# Mutating a helical minibinder against an ATPase

The target was an ATPase, or possibly one domain of it: MTERTTVSVDQFLAHPPAKVWRALTDSDLLARWLMPNDFRPVPGHRFTFRTTPRPGQGFDGVVHCEVLELDEPRRLRWAWRGGRLDTVVSWSLVPEGRGTRLFLEHAGFDPDDPVQRRTFTLLDGGWRSHVWSRLEQALAALA

The starting design was a 67-residue minibinder with three helices: NKEMEREMDRLINELRPSSDSFEGLGVYQFYQAAASKYRKKGVLSEKTFKAYDKEVVKIIKEVKASQ

Co-folded model of the target and the binder:
Amino acid sequence: MTERTTVSVDQFLAHPPAKVWRALTDSDLLARWLMPNDFRPVPGHRFTFRTTPRPGQGFDGVVHCEVLELDEPRRLRWAWRGGRLDTVVSWSLVPEGRGTRLFLEHAGFDPDDPVQRRTFTLLDGGWRSHVWSRLEQALAALA
Amino acid sequence: NKEMEREMDRLINELRPSSDSFEGLGVYQFYQAAASKYRKKGVLSEKTFKAYDKEVVKIIKEVKASQ
């Protein structure tokens, strides 16, 4: 048996694919449910997610990303780099009734690196937790 | 070394109440940076680092389970 090295989560959202796509690709909406950012929906665009910085400790709270694939409204992929990570986040939107089934995959963790195993555990938890309720709240507030 | 112990203890304690795994990610990265700094300074032994690391692993599993 092998350790998991890919986060895979999916959820039904009672919102049409175009609306869900906006929540994934509008920088202000993305900031409401995920993290502050300077995302632009342009292949090759490099952007960052920012957490709380700790300047006196040499960490600026930044995740370095790059848009790898953008196929509106079906698929969005971005690189997720920082610390020891060099991973990829993939979003897929599949119409389901009048709503959307949104799939997330976060892959590329090195299972032989203990730091990456622990980071995987935190991210696996994060992607399975209140991020989805925040996303639903952002979608509901959007007309 | 009391400076090292205070900082490592502080970071480990800050990781515990992180109910948001993305917030915990940031704290864990600070823990890694601090451990590296003190190992380079020679004030954090391998044995002591492994003891801290064992506790961090427990906390990370608890944070994930609480989500």
């Amino acid at each position: 048996m092998t350790e998991r090295t890919t986060v895979s989560v999916d959820q039904f959202l009672a919102h049409p694919p175009a609306k869900v796509w906006r929540a994934l690709t509008d920088s202000d909406l993305l900031a409401r449910w995920l993290m502050p950012n300077d995302f632009r929906p342009v292949p090759g665009h490099r952007f960052t997610f920012r957490t709380t910085p700790r300047p006196g400790q040499g960490f600026d709270g930044v995740v370095h990303c790059e848009v790898l694939e953008l196929d509106e409204p079906r698929r969005l992929r971005w690189a997720w780099r920082g610390g020891r990570l060099d991973t990829v986040v993939s979003w897929s939107l599949v119409p389901e009734g009048r709503g959307t089934r949104l799939f997330l995959e976060h892959a590329g963790f090195d299972p032989d690196d203990p730091v990456q195993r622990r980071t995987f555990t935190l991210l696996d938890g994060g992607w399975r937790s209140h991020v989805w309720s925040r996303l639903e709240q952002a979608l509901a507030a959007l007309a | 070394n009391k400076e090292m112990e205070r900082e490592m203890d502080r970071l480990i304690n800050e990781l515990r109440p992180s109910s948001d795994s993305f917030e915990g990610l940031g704290v864990y990265q600070f823990y890694q940076a601090a451990a590296s700094k003190y190992r380079k300074k020679g004030v954090l032994s391998e044995k002591t680092f492994k003891a801290y690391d064992k506790e961090v692993v427990k906390i990370i599993k608890e944070v994930k389970a609480s989500q």

## The site

In the starting model, binder Phe22 sat in a hydrophobic pocket whose lining included target Leu34, Met35, Leu123 and Trp127. Binder Ser21, Tyr28 and Ile60 gathered around Leu122 on a target helix, while binder Gln29 and Phe30 met Phe59 on a target loop. Salt bridges reached target Arg54, Arg118, Asp124 and Arg134.

Every structure and binding effect here was computed, a model's judgment of the interface rather than a measurement. Each mutant was compared with the template, meaning the best design up to that point.

## F30A

F30A was predicted to be harmless. In binder helix 2, Phe30 had rested against target Arg54, Gln57 and Phe59, whereas alanine reached only Arg54. The ring seemed dispensable here, but removing it brought no gain, so the template stayed.

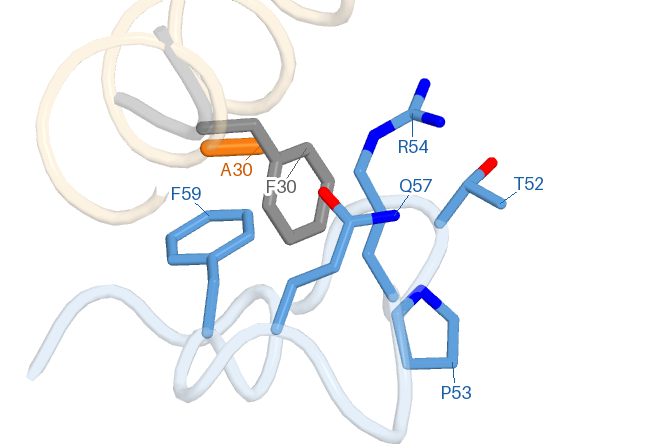
F30A, with the old side chain in gray, the new one in orange, and target residues including Arg54, Gln57 and Phe59 in blue. Dashes in these pictures mark polar contacts in a single prediction; only those that persist from model to model count as bonds in the text.

## G26L

G26L was far inferior by the score. Binder Gly26, in helix 2, had only grazed target Phe59, and the mutant could not be placed on the target with confidence. There may be little room for a side chain where this helix passes the target loop.

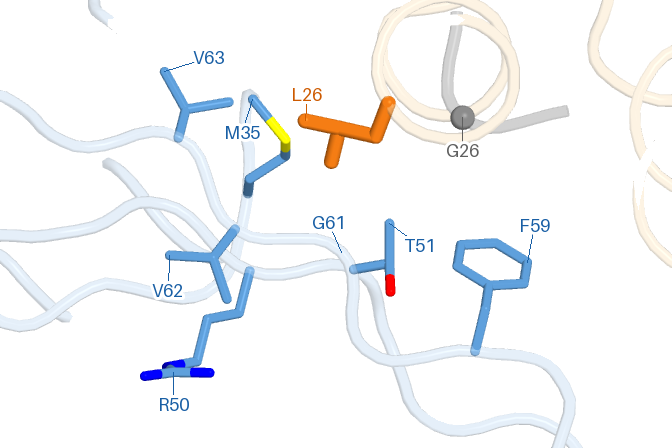
G26L beside target Met35, Thr51 and Phe59.

## K64L

In binder helix 3, K64L was predicted to be very harmful. Lysine had touched target Thr121 and formed a salt bridge with target Asp124, although it also lay near the like charge of target Arg4. The leucine mutant gave no reliable complex, so its contacts could not explain the loss.

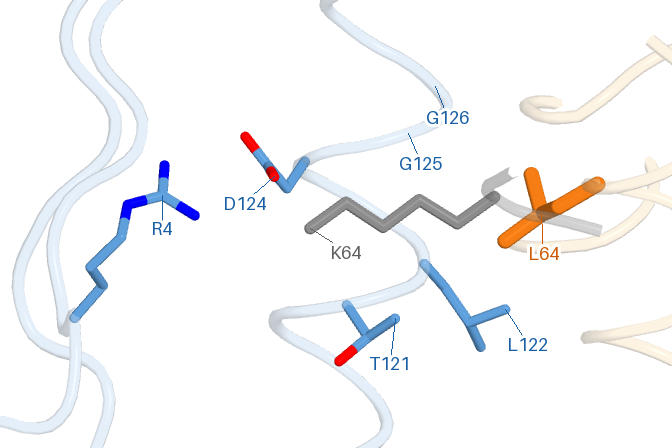
K64L near target Arg4, Thr121 and Asp124.

## F30P

The score rated F30P far inferior. The ring that had met target Arg54, Gln57 and Phe59 was gone, and the binding mode became uncertain. Since alanine had been tolerated, the likely problem was proline itself, which lacks the backbone NH that a helix uses for hydrogen bonding.

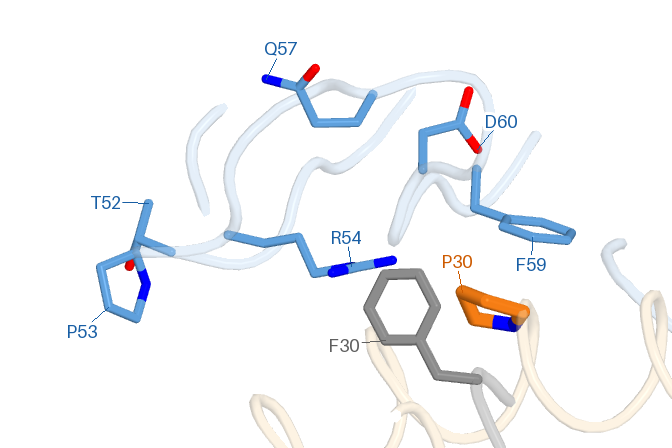
F30P with target Arg54, Gln57 and Phe59.

## S21R

S21R was predicted to be harmful. Early in binder helix 2, serine had nestled against target Leu122 and Gly125 and hydrogen-bonded to the Leu122 backbone. Arginine may be too long for such a close approach, though there was no trustworthy model of the mutant complex to check.

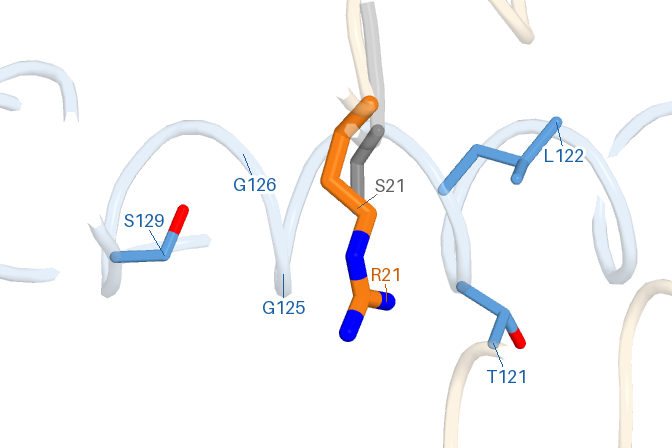
S21R alongside target Leu122, Gly125 and Gly126.

## Q29L

By the score, Q29L was inferior to the template. Binder Gln29 had leaned on target Phe59 from helix 2, and with leucine the binder's placement was unresolved. Leucine often suits an aromatic neighbor, so the result hinted that glutamine's polar amide mattered.

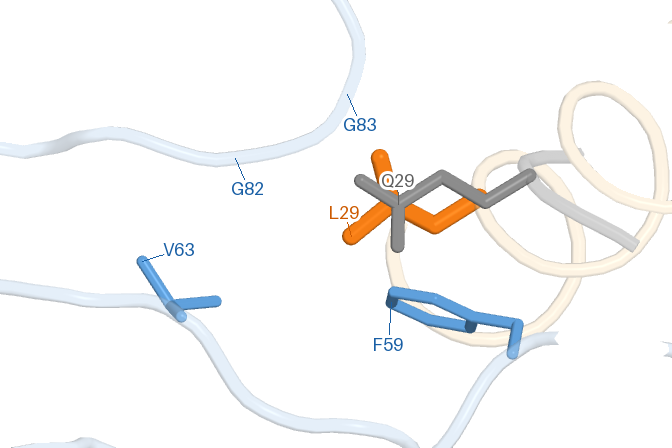
Q29L near target Phe59 and Val63.

## K64V

K64V was predicted to be very helpful, and the mutant became the template. Valine gave up lysine's salt bridge to target Asp124, removed the positive charge near target Arg4, and settled against target Thr121, Leu122 and Gly125. Leucine had removed the same charge and fared badly, so the benefit probably depended on how valine's shorter shape fitted the target helix.

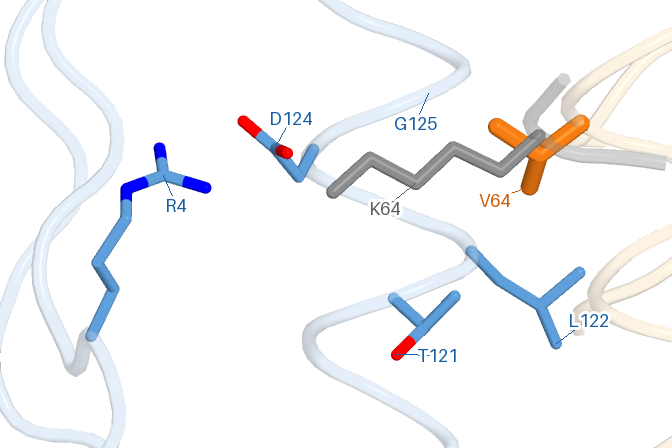
K64V with target Thr121, Leu122, Asp124 and Gly125.

## E14A

E14A was superior by the score and was carried forward. In binder helix 1, glutamate had formed a salt bridge with target Arg54. Alanine instead touched target Phe59, as binder Arg10 and Leu11 now did too, while binder Glu23 reached target Pro53. The small side chain apparently let helix 1 close in on the aromatic ring, which outweighed the lost charge pair.

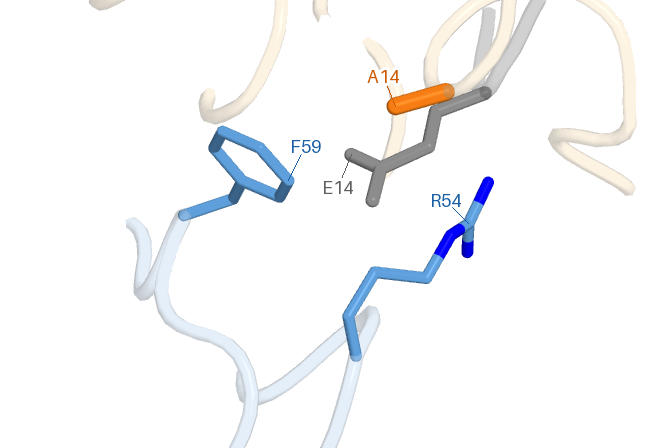
E14A beside target Arg54 and Phe59.

## A14K

At the same position, A14K was predicted to be harmful. Lysine found no stable partner on the target, and neither it nor binder Arg10 retained contact with target Phe59. Alanine had now outranked long residues of both charges, suggesting a preference for something small and nonpolar.

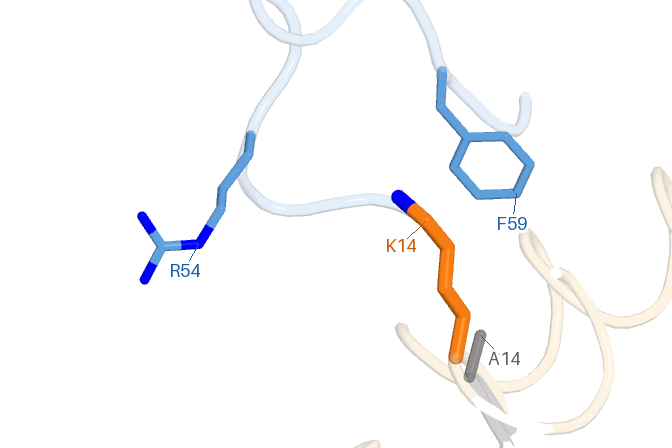
A14K with target Arg54 and Phe59.

## S19R

S19R was predicted to be helpful and joined the template. In the binder loop before helix 2, serine had brushed target His130, and arginine made no consistent contact. Elsewhere, binder Ser21, Gln29 and Gln67 gained hydrogen bonds to the backbone of target Gly126, Val62 and Gly125, respectively. The benefit may therefore have been indirect, through a shift in how the binder sat.

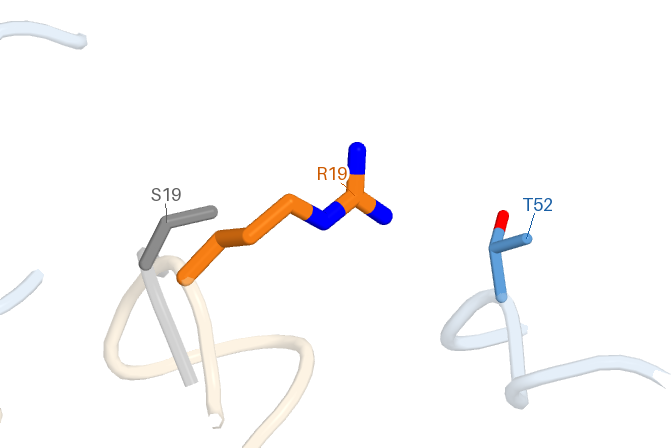
S19R shown with target Thr52.

## Q67N

Q67N, at the binder's C-terminus, was inferior by the score. Like glutamine, the shorter asparagine hydrogen-bonded to the backbone of target Gly125 and lay against target Ser129. The contacts did not explain the difference.

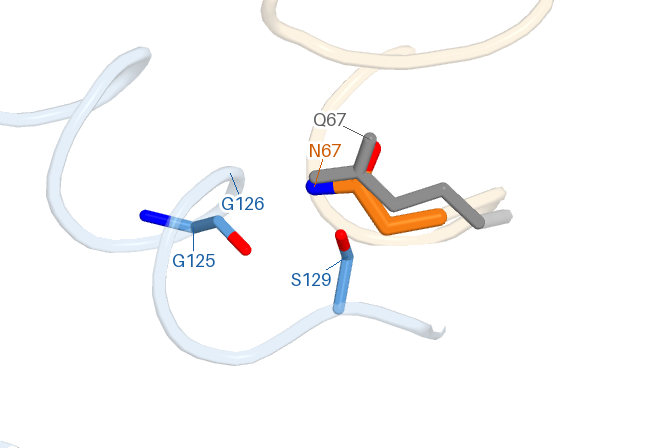
Q67N near target Gly125, Gly126 and Ser129.

## F22T

F22T was predicted to be very harmful. From helix 2, binder Phe22 had contacted target Leu34, Met35, Leu123, Gly126 and Trp127, of which threonine kept only Met35. Binder Gln67 also lost its packing against target Ser129. New contacts from binder Asp20 to target His130 and binder Leu25 to target Thr51 did not compensate. A small polar residue presumably left the hydrophobic pocket largely unfilled.

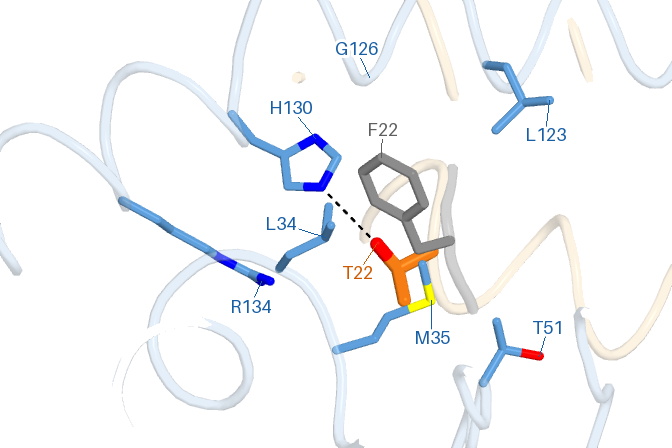
F22T among target Leu34, Met35, Leu123 and Gly126.

## L11H

The L11H mutant was far inferior by the score. Leucine in binder helix 1 had packed against target Phe59, but histidine held no steady contact. Binder Arg10 and Ala14 also left that ring, and binder Gln29 lost its hydrogen bond to target Val62. The more polar histidine seemed to loosen the whole patch.

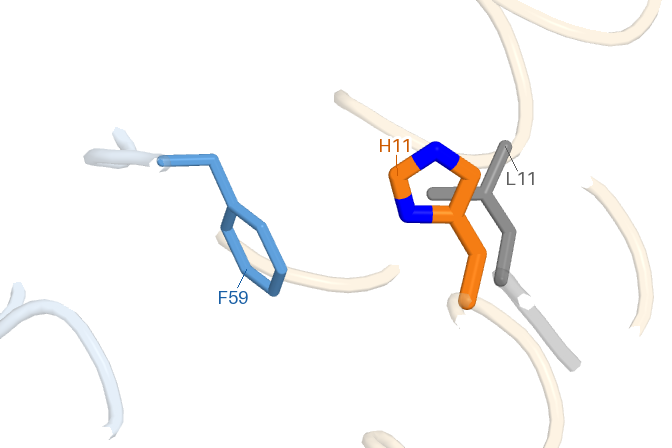
L11H beside target Phe59.

## E23Y

In binder helix 2, E23Y was predicted to be harmful. The template's glutamate had formed a salt bridge with target Arg54. Tyrosine instead lay against target Thr52 and Arg54 and hydrogen-bonded to target Gln57, while binder Ser21 lost its bond to target Gly126. The new contacts were apparently worth less than those they displaced.

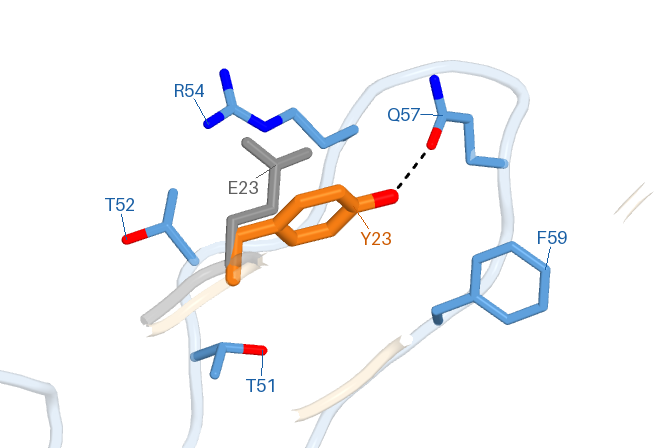
E23Y with target Thr52, Arg54 and Gln57.

## G26F

G26F was inferior by the score. Where glycine had skimmed target Thr51 and Gly61, phenylalanine pressed against both, plus target Met35, Val62 and Val63. Other packing appeared too, but binder Ser21, Gln29 and Gln67 lost their hydrogen bonds to target Gly126, Val62 and Gly125. Together with G26L, this suggested that bulk here disturbs the seating of helix 2.

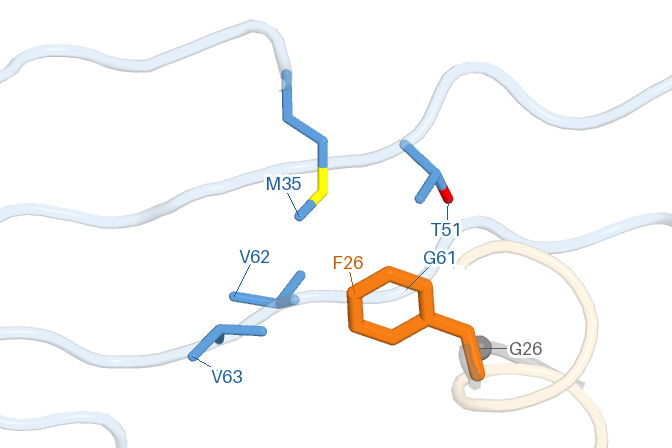
G26F among target Met35, Thr51, Gly61, Val62 and Val63.

## L11Y

L11Y was predicted to be harmless, though it did not replace the template. Tyrosine preserved leucine's contact with target Phe59, and binder Asp20 picked up target His130. Set beside L11H, this implied that position 11 can accept a ring as long as it still packs against the target.

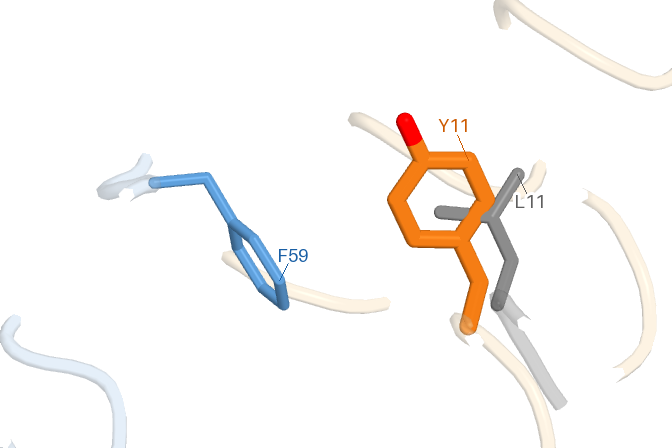
L11Y beside target Phe59.

## A14E and F30G

Together, A14E and F30G were predicted to be very harmful. Binder Glu14 regained its salt bridge to target Arg54, replacing alanine's backbone hydrogen bond to that residue and its contact with target Phe59. Binder Phe30 had rested on target Phe59 and Asp60, while glycine scarcely reached Phe59. Binder Arg10 and Leu11 lost that ring as well, although binder Gln29 gained it.

Glutamate had already ranked below alanine at position 14, and glycine can destabilize a helix. Both may have contributed, but their shares could not be separated.

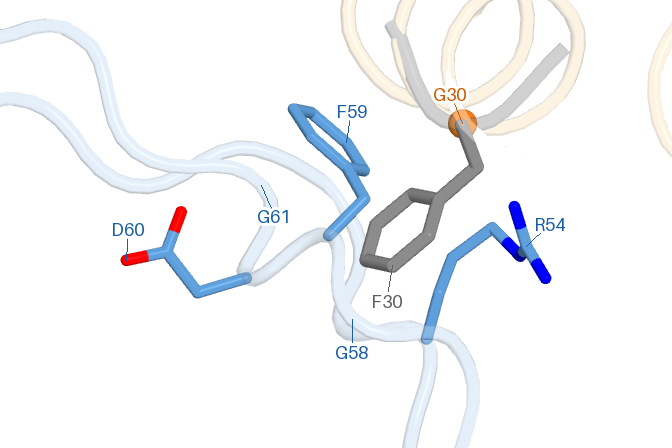
F30G near target Arg54, Phe59 and Asp60.

## P17N and Q32V

The double mutant with P17N and Q32V was superior by the score, and both mutations were kept. At the end of binder helix 1, proline had hardly touched target Arg54, whereas Asn17 made a backbone hydrogen bond to it. Binder Arg19 also came to lie against that arginine, despite their like charges. In helix 2, binder Val32 kept glutamine's contact with target Val115, now as a nonpolar pair. Either mutation, or both, could have supplied the gain.

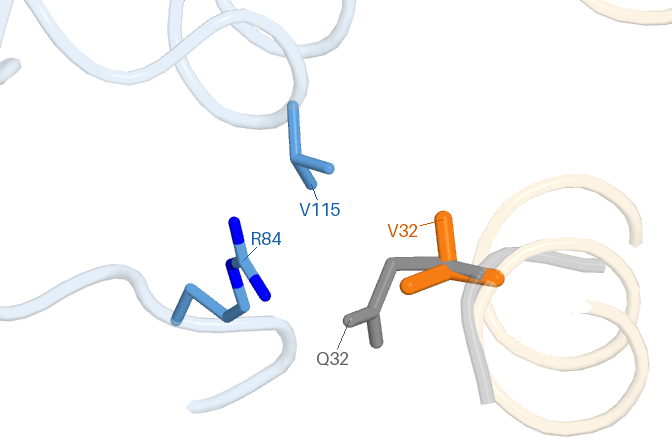
Q32V with target Arg84 and Val115.

## The final design

The best design carried E14A, P17N, S19R, Q32V and K64V. It was far superior to the start by the score, and its interface was predicted with confidence.

Its sequence was: NKEMEREMDRLINALRNSRDSFEGLGVYQFYVAAASKYRKKGVLSEKTFKAYDKEVVKIIKEVVASQ

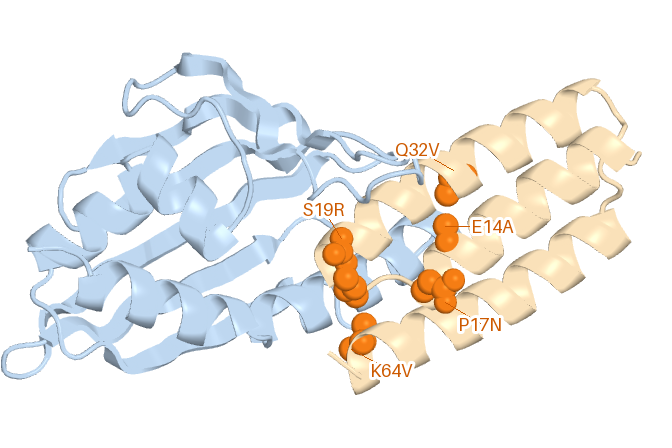
The whole final complex, with the target in pale blue, the binder in pale orange, and side chains that differ from the start as orange spheres.

## What this target wants from a binder

The predictions favored packing in three areas. The pocket around target Met35 and Trp127 called for a large hydrophobic side chain, supplied by binder Phe22. Target Phe59 was best served by leucine or tyrosine at binder position 11, with a small alanine at 14. The target helix around Thr121 and Leu122 suited a compact valine at binder position 64, alongside binder Tyr28 and Ile60, which were never varied.

Around these areas, the predictions favored binder Ser21, Gln29 and Gln67 for hydrogen bonds to the target backbone, and binder Glu23 opposite target Arg54. They also preferred binder Arg19, and binder Asn17 and Val32 as a pair.

The binder changes they disfavored were bulk at 21 or 26, threonine at 22, histidine at 11, long charged residues at 14, proline at 30 and leucine at 64. Extra contacts alone did not ensure better predicted binding, and at positions 14 and 64 a small nonpolar side chain outranked a salt bridge.